Tuning a nanobody against a bacterial tRNA deaminase

The target is tRNA-specific adenosine deaminase from Escherichia coli O6:H1.

Target sequence: MSEVEFSHEYWMRHAMTLAKRAWDEREVPVGAVLVHNNRVIGEGWNRPIGRHDPTAHAEIMALRQGGLVMQNYRLIDATLYVTLEPCVMCAGAMIHSRIGRVVFGARDAKTGAAGSLMDVLHHPGMNHRVEITEGILADECAALLSDFFRMRRQEIKAQKKAQSSTD

Starting nanobody, numbered sequentially along the chain: QVQLQESGGGLVQAGGSLRLSCAASGSISNFDFLGWYRQAPGKEREFVAAIFSSGVIIYRDSVKGRFTISRDNAKNTVYLQMNSLKPEDTAVYYCAAYRYSGGVVYDYWGQGTQVTVSS

This is the structural model for those sequences.
Amino acid sequence: MSEVEFSHEYWMRHAMTLAKRAWDEREVPVGAVLVHNNRVIGEGWNRPIGRHDPTAHAEIMALRQGGLVMQNYRLIDATLYVTLEPCVMCAGAMIHSRIGRVVFGARDAKTGAAGSLMDVLHHPGMNHRVEITEGILADECAALLSDFFRMRRQEIKAQKKAQSSTD
Amino acid sequence: QVQLQESGGGLVQAGGSLRLSCAASGSISNFDFLGWYRQAPGKEREFVAAIFSSGVIIYRDSVKGRFTISRDNAKNTVYLQMNSLKPEDTAVYYCAAYRYSGGVVYDYWGQGTQVTVSS
């Protein structure tokens, strides 16, 4: 009964496919997959604009689905893969859910709470430690984000041109 | 609001098969999660199987290889094919759907269908 364990890169590529769904919905392309015992127990992609919900981050979606699968808000020994360093909100949710590890791709210098802006996950006052693995497919994850913002700049430029021609 | 209605339960001998259906009153293509749960008398409800919106499927270990979850978006129906049934599979089976919409998280549950596996 030996099972092949999939690599961190395998799961991050799955998270990347979910990030591309956020892109298709004109959301910042962040994807997440929650894994327990080498199986998916939750999937998420960034949706705060389309859902009118400031908490609708990829990580939160994945954790909520994990709770439905496990029938428990404590997601012991689960690993959360996310394409971008988690923010303060999501880091707090990870601690509350008792997951074992977060694996992330690209750093987020502006809002990252797993070492960039601050380190919520390893703050000594926390009552649970989430292990951190960073940099998995980091260049690919970062490229997806920069490609998205380039596309957004082009859309804004096109919208301004169309608005000017109707003036 | 979406309503879910299970059917296909019944009495079957061990080793037998049943196919459960869950008919939705609206489109199931917009759900983020579709699943089956079960509850035996005196026990807590437990997860059985789910389809994520990506198409990824997961099963409870005790049913893996015996049960198959599927969906038909055109008929707005979710299925659970249950093969090689055991007395331990006796329970009320519930269809569930999860949709995250408009800043409100929704859980939708059916009324349940009884499955009884006799030895």

All structures and binding outcomes here are computed predictions, not measurements.

Problem: The binder's Y98, in CDR3, rests against L68 on a target helix. Does Y98→F hurt binding?

Solution: Yes, predicted binding falls sharply, and the variant has no reliable pose. Only a hydroxyl is removed, and the contact with L68 does not explain why that costs so much. The starting design remains the baseline, the best design so far.

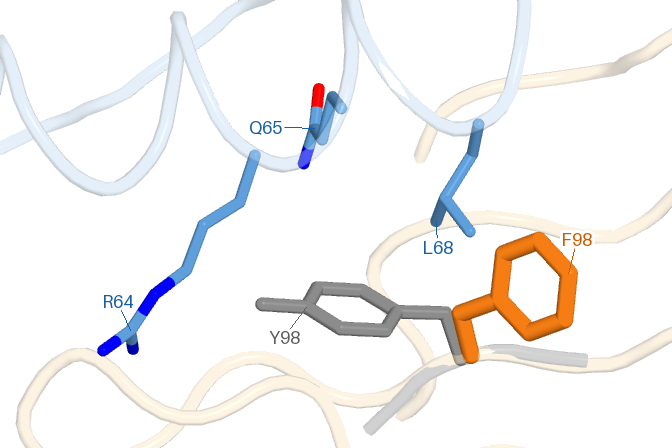
Y98→F laid onto the baseline pose near target R64, Q65 and L68, with the old side chain gray, the new one orange and target residues blue. In every panel, a dashed line is a polar contact in that particular model; the text follows the consensus of the predictions, so the two can differ.

Problem: In the binder's CDR2, S54 hydrogen-bonds to target E43, and I58 lies against target I41. Judge the S54→Y/I58→E variant: does binding drop?

Solution: Yes, it is predicted to drop steeply, with no convincing pose. The tyrosine may be too bulky, or the glutamate may put a charge on a nonpolar surface, but this trial cannot separate the two. Neither is kept.

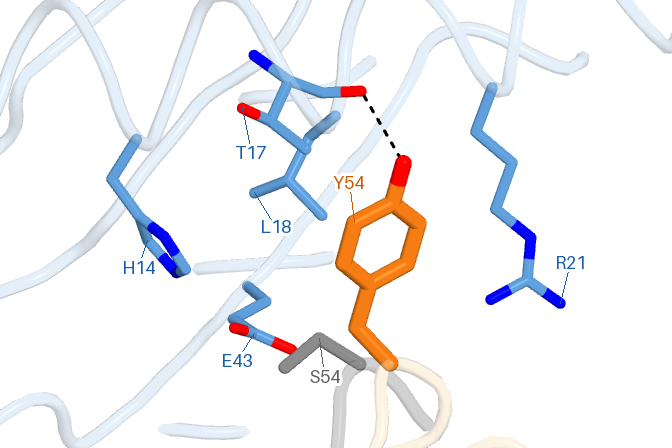
S54→Y with target H14, T17, L18, R21 and E43.

Problem: The binder's F52, in CDR2, covers the target's V40, I41, G42 and E43, along with Q65 and V69 on a helix. How does F52→D affect recognition of the target?

Solution: Predicted recognition suffers badly, and the baseline stays. No dependable pose emerges, probably because a short, charged aspartate gives up the ring's packing and brings a negative charge near target E43.

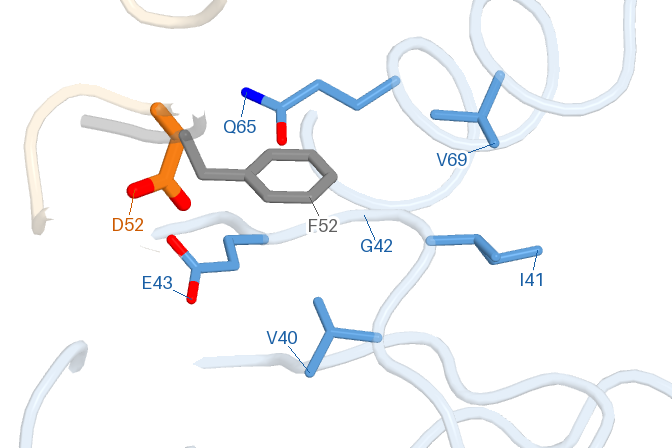
F52→D laid onto the baseline pose, with target V40, I41, G42, E43, Q65 and V69.

Problem: The same binder ring, F52, spans the target's strand and helix. What is the expected binding outcome of F52→L?

Solution: Probably improved binding, and this variant becomes the baseline. Leucine keeps the contacts with target G42, E43 and Q65. Elsewhere, binder D32 gains a salt bridge to target R51 and a backbone hydrogen bond to Q65, and binder S54 gains a backbone bond to R21. The binder's S53, Y59 and Y100 lose hydrogen bonds to target R21, R39 and D53, respectively. A smaller side chain that is still nonpolar may let the loops settle more favorably.

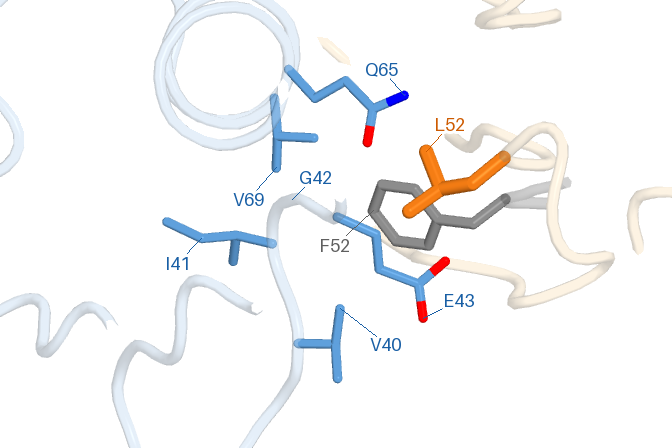
F52→L with target V40, I41, G42, E43, Q65 and V69.

Problem: Binder S54 now hydrogen-bonds to target E43 and, through the backbone, to R21. Its CDR2 neighbor V56 touches target V40 and E43. Does S54→G/V56→L hurt binding?

Solution: Yes, it hurts predicted binding, and the pair is dropped. Glycine makes backbone hydrogen bonds to target R21 and E43, and leucine touches the same residues as valine. The lost hydroxyl, a floppier loop or the extra bulk of leucine could each be responsible.

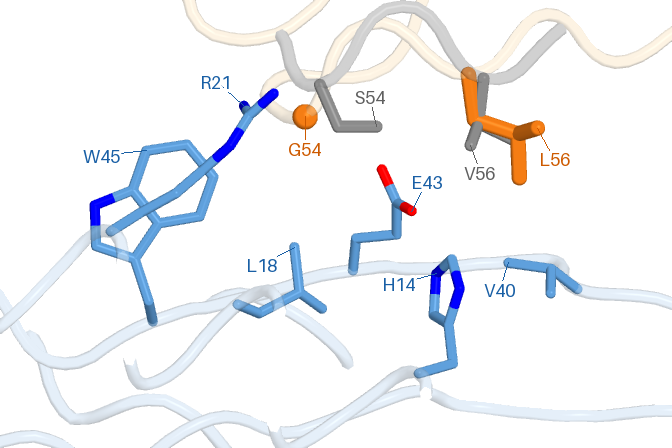
S54→G/V56→L with target R21, V40, E43 and W45.

Problem: Binder Y98 still leans on target L68. Judge the Y98→S variant: does binding drop?

Solution: Yes, modelled binding drops a long way, so tyrosine stays. Serine only grazes L68. Binder Y100 shifts from target M61 toward D53 and A56, and binder S54 loses its bond to R21. Serine is probably too short to cover the leucine, but phenylalanine also fares badly here, so the position seems to need the whole tyrosine.

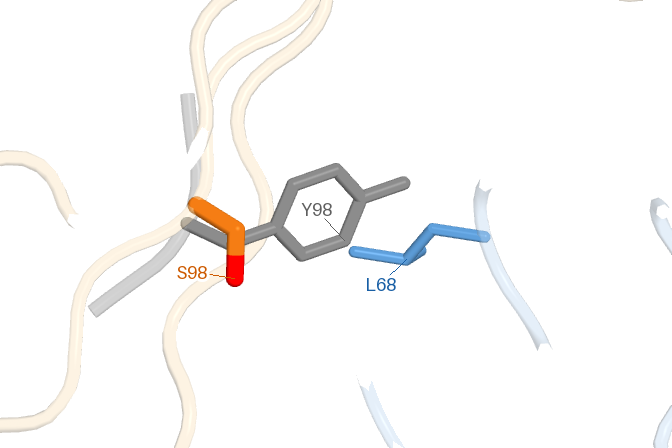
Y98→S with target L68.

Problem: In CDR3, binder Y100 sits against target M61 and R64 and makes a backbone hydrogen bond to R51. What does Y100→F do to recognition?

Solution: Recognition is predicted to improve, and the mutation joins the baseline. Phenylalanine keeps the same contacts, so they do not explain the gain. One possibility is that the tyrosine hydroxyl, which has no target partner in the preceding baseline, sheds water on binding and gets nothing in return.

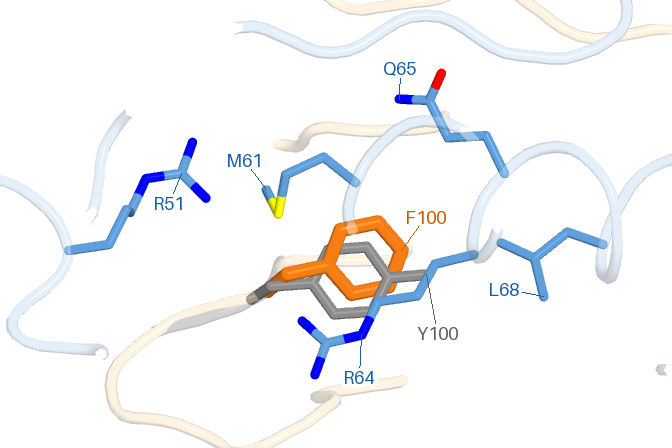
Y100→F with target R51, M61, R64, Q65 and L68.

Problem: Binder F33, in CDR1, nestles against Q65, L68 and V69 on the target helix. What is the expected outcome of F33→Y?

Solution: Probably much weaker binding, so the baseline is unchanged. Tyrosine retains only the contact with target L68. Its hydroxyl likely fits poorly on this largely nonpolar patch and displaces the ring.

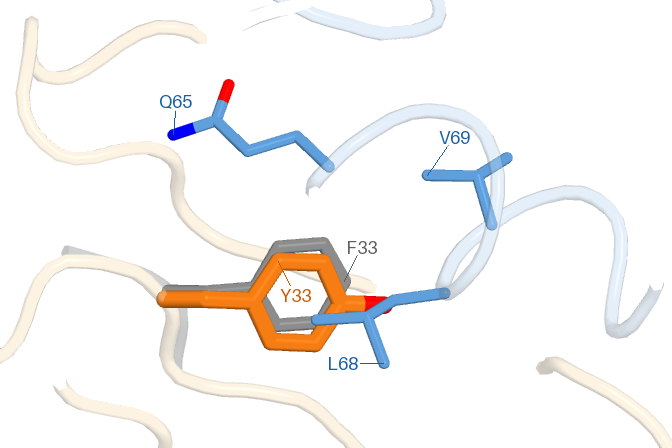
F33→Y with target Q65, L68 and V69.

Problem: Threonine is smaller than binder F33, whose ring meets target Q65, L68 and V69. Does F33→T hurt binding?

Solution: Yes, the predicted loss is large, and phenylalanine stays. The variant cannot be placed on the target with confidence. A short, partly polar side chain probably cannot cover the surface that the ring does.

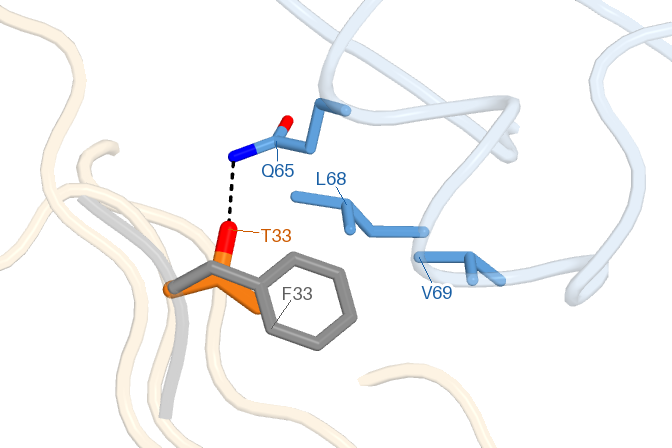
F33→T with target Q65, L68 and V69.

Problem: Binder D32, also in CDR1, forms salt bridges with the target's loop residues R47 and R51, plus a backbone hydrogen bond to Q65. Judge the D32→T variant: does binding drop?

Solution: Yes, computed binding drops sharply, no reliable pose remains, and the mutation is discarded. Neutral threonine cannot form salt bridges, which suggests that the negative charge beside these arginines is an important anchor.

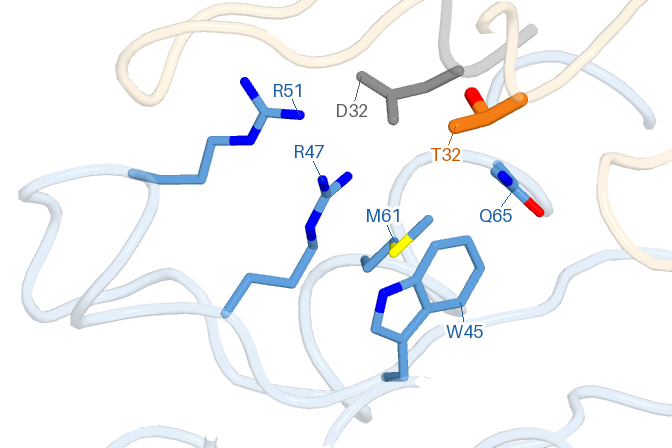
D32→T with target W45, R47, R51, M61 and Q65.

Problem: Binder G102, in CDR3, shares a backbone-to-backbone hydrogen bond with target R51. How does G102→A affect recognition?

Solution: Predicted recognition looks essentially the same, and the baseline keeps glycine. Alanine makes the same bond, which needs no side chain, and its methyl group appears to be tolerated without adding anything.

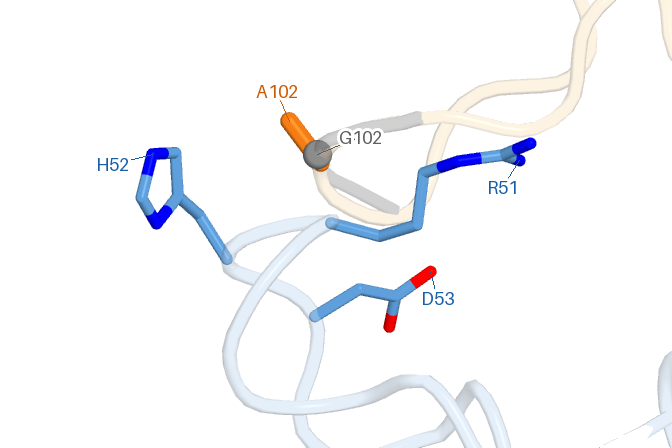
G102→A with target R51, H52 and D53.

Problem: Binder I58 now contacts target V40, I41 and V69. Binder F100 lies against target M61 and R64, with a backbone bond to R51. What is the expected outcome of I58→L/F100→Y?

Solution: Probably greatly diminished binding, with no trustworthy pose, so neither mutation is kept. Restoring tyrosine makes this the earlier F52→L baseline with only I58→L added. That design has a well-defined pose, which points to the new leucine as the cause of its loss. The target patch may need isoleucine's particular branching as well as its nonpolar character.

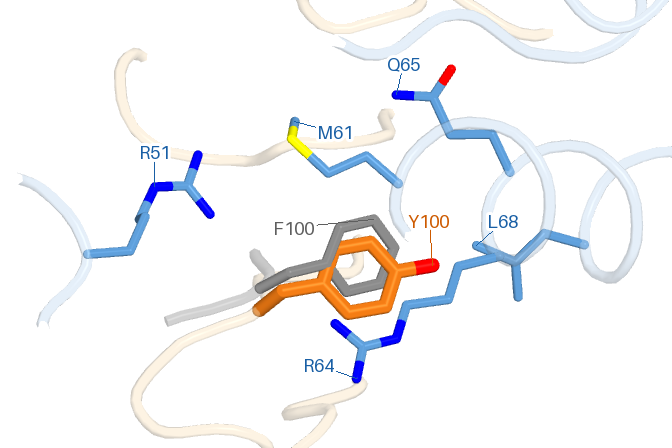
F100→Y with target R51, M61, R64, Q65 and L68.

Problem: Binder S54 hydrogen-bonds to target R21 and E43, while binder V105, in CDR3, only brushes target R64. What is the effect of S54→T/V105→E on recognition?

Solution: Modelled recognition improves, and both mutations enter the baseline. Threonine keeps the hydrogen bond to target E43 and, though the backbone bond to R21 goes, presses against R21, E43 and W45. The new glutamate just skims target L68. Binder V56 gains contact with target V40, while binder L52 loses G42. Threonine's added methyl group is a plausible source of the gain, but neither mutation is tested alone.

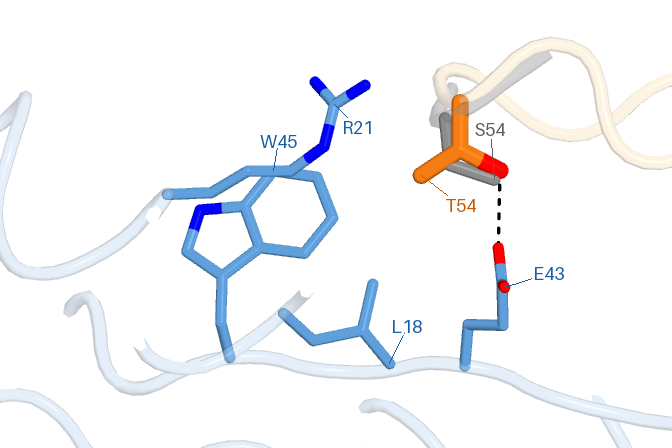
S54→T with target L18, R21, E43 and W45.

Problem: Binder F33 covers target Q65, L68 and V69, and binder G102 bonds to the backbone of target R51. Does F33→Y/G102→N hurt binding?

Solution: Yes, it severely hurts predicted binding, and the baseline stands. Asparagine keeps the backbone bond and adds contact with target H52, and binder L52 regains G42. Tyrosine again touches only target L68. Since F33→Y alone does similar damage on an earlier baseline, it is the likely cause.

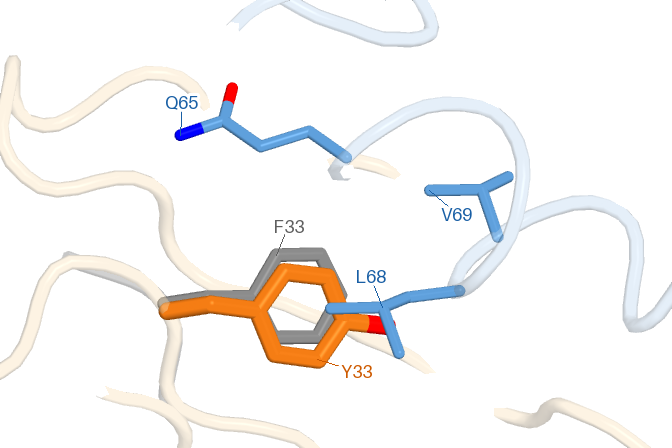
F33→Y with target Q65, L68 and V69.

Problem: Binder I58 rests on the target's V40, I41 and V69. Judge I58→E on its own: does binding drop?

Solution: Yes, it is predicted to drop heavily, with no convincing pose, so isoleucine stays. Burying a charge against these nonpolar residues is probably costly. This mutation may also be enough to explain the S54→Y/I58→E result, leaving the effect of that tyrosine unknown.

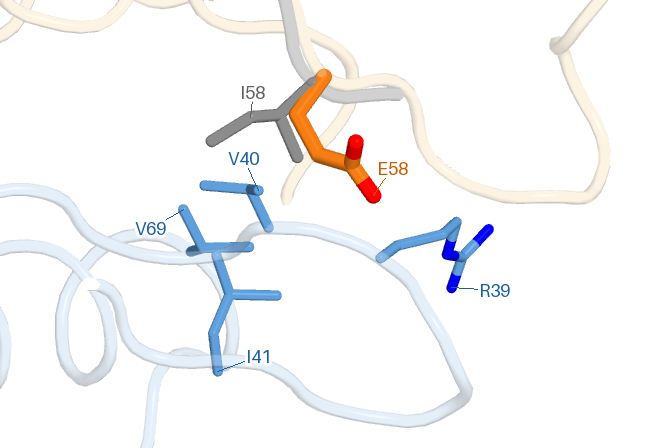
I58→E with target R39, V40, I41 and V69.

The best design overall carries F52→L/S54→T/Y100→F/V105→E. It is predicted to bind far better than the starting nanobody, and its interface is modelled with confidence.

Final sequence: QVQLQESGGGLVQAGGSLRLSCAASGSISNFDFLGWYRQAPGKEREFVAAILSTGVIIYRDSVKGRFTISRDNAKNTVYLQMNSLKPEDTAVYYCAAYRFSGGVEYDYWGQGTQVTVSS

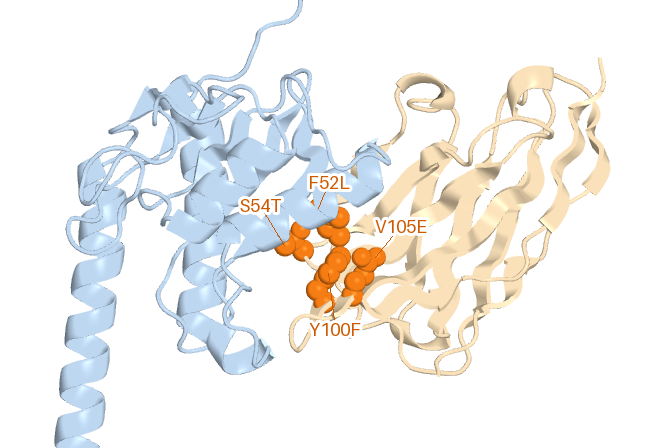
The final complex, with the target pale blue, the binder pale orange and side chains that differ from the start as orange spheres.

The predictions favor a binder that covers the target helix from M61 to V69, and the neighboring strand, with closely fitted, mostly nonpolar side chains. On the binder, that means phenylalanine at 33 and 100, tyrosine at 98, leucine at 52 and isoleucine at 58. The binder's framework residues Y37 and F47 also meet this helix, though no trial tests them.

Around that core, the predictions favor aspartate at binder position 32 to pair with target R47 and R51, and a small hydroxyl-bearing side chain at 54 to bond with target E43. The best design has threonine there, introduced together with glutamate at 105. Binder position 102 works through its backbone and accepts glycine or alanine.

The changes to avoid in the binder are a negative charge at 52 or 58, loss of the charge at 32, a hydroxyl-bearing replacement at 33 and trimming the tyrosine at 98. Even conservative swaps need care: leucine appears to be a poor substitute for isoleucine at 58, and removing a tyrosine hydroxyl helps predicted binding at 100 but sharply weakens it at 98.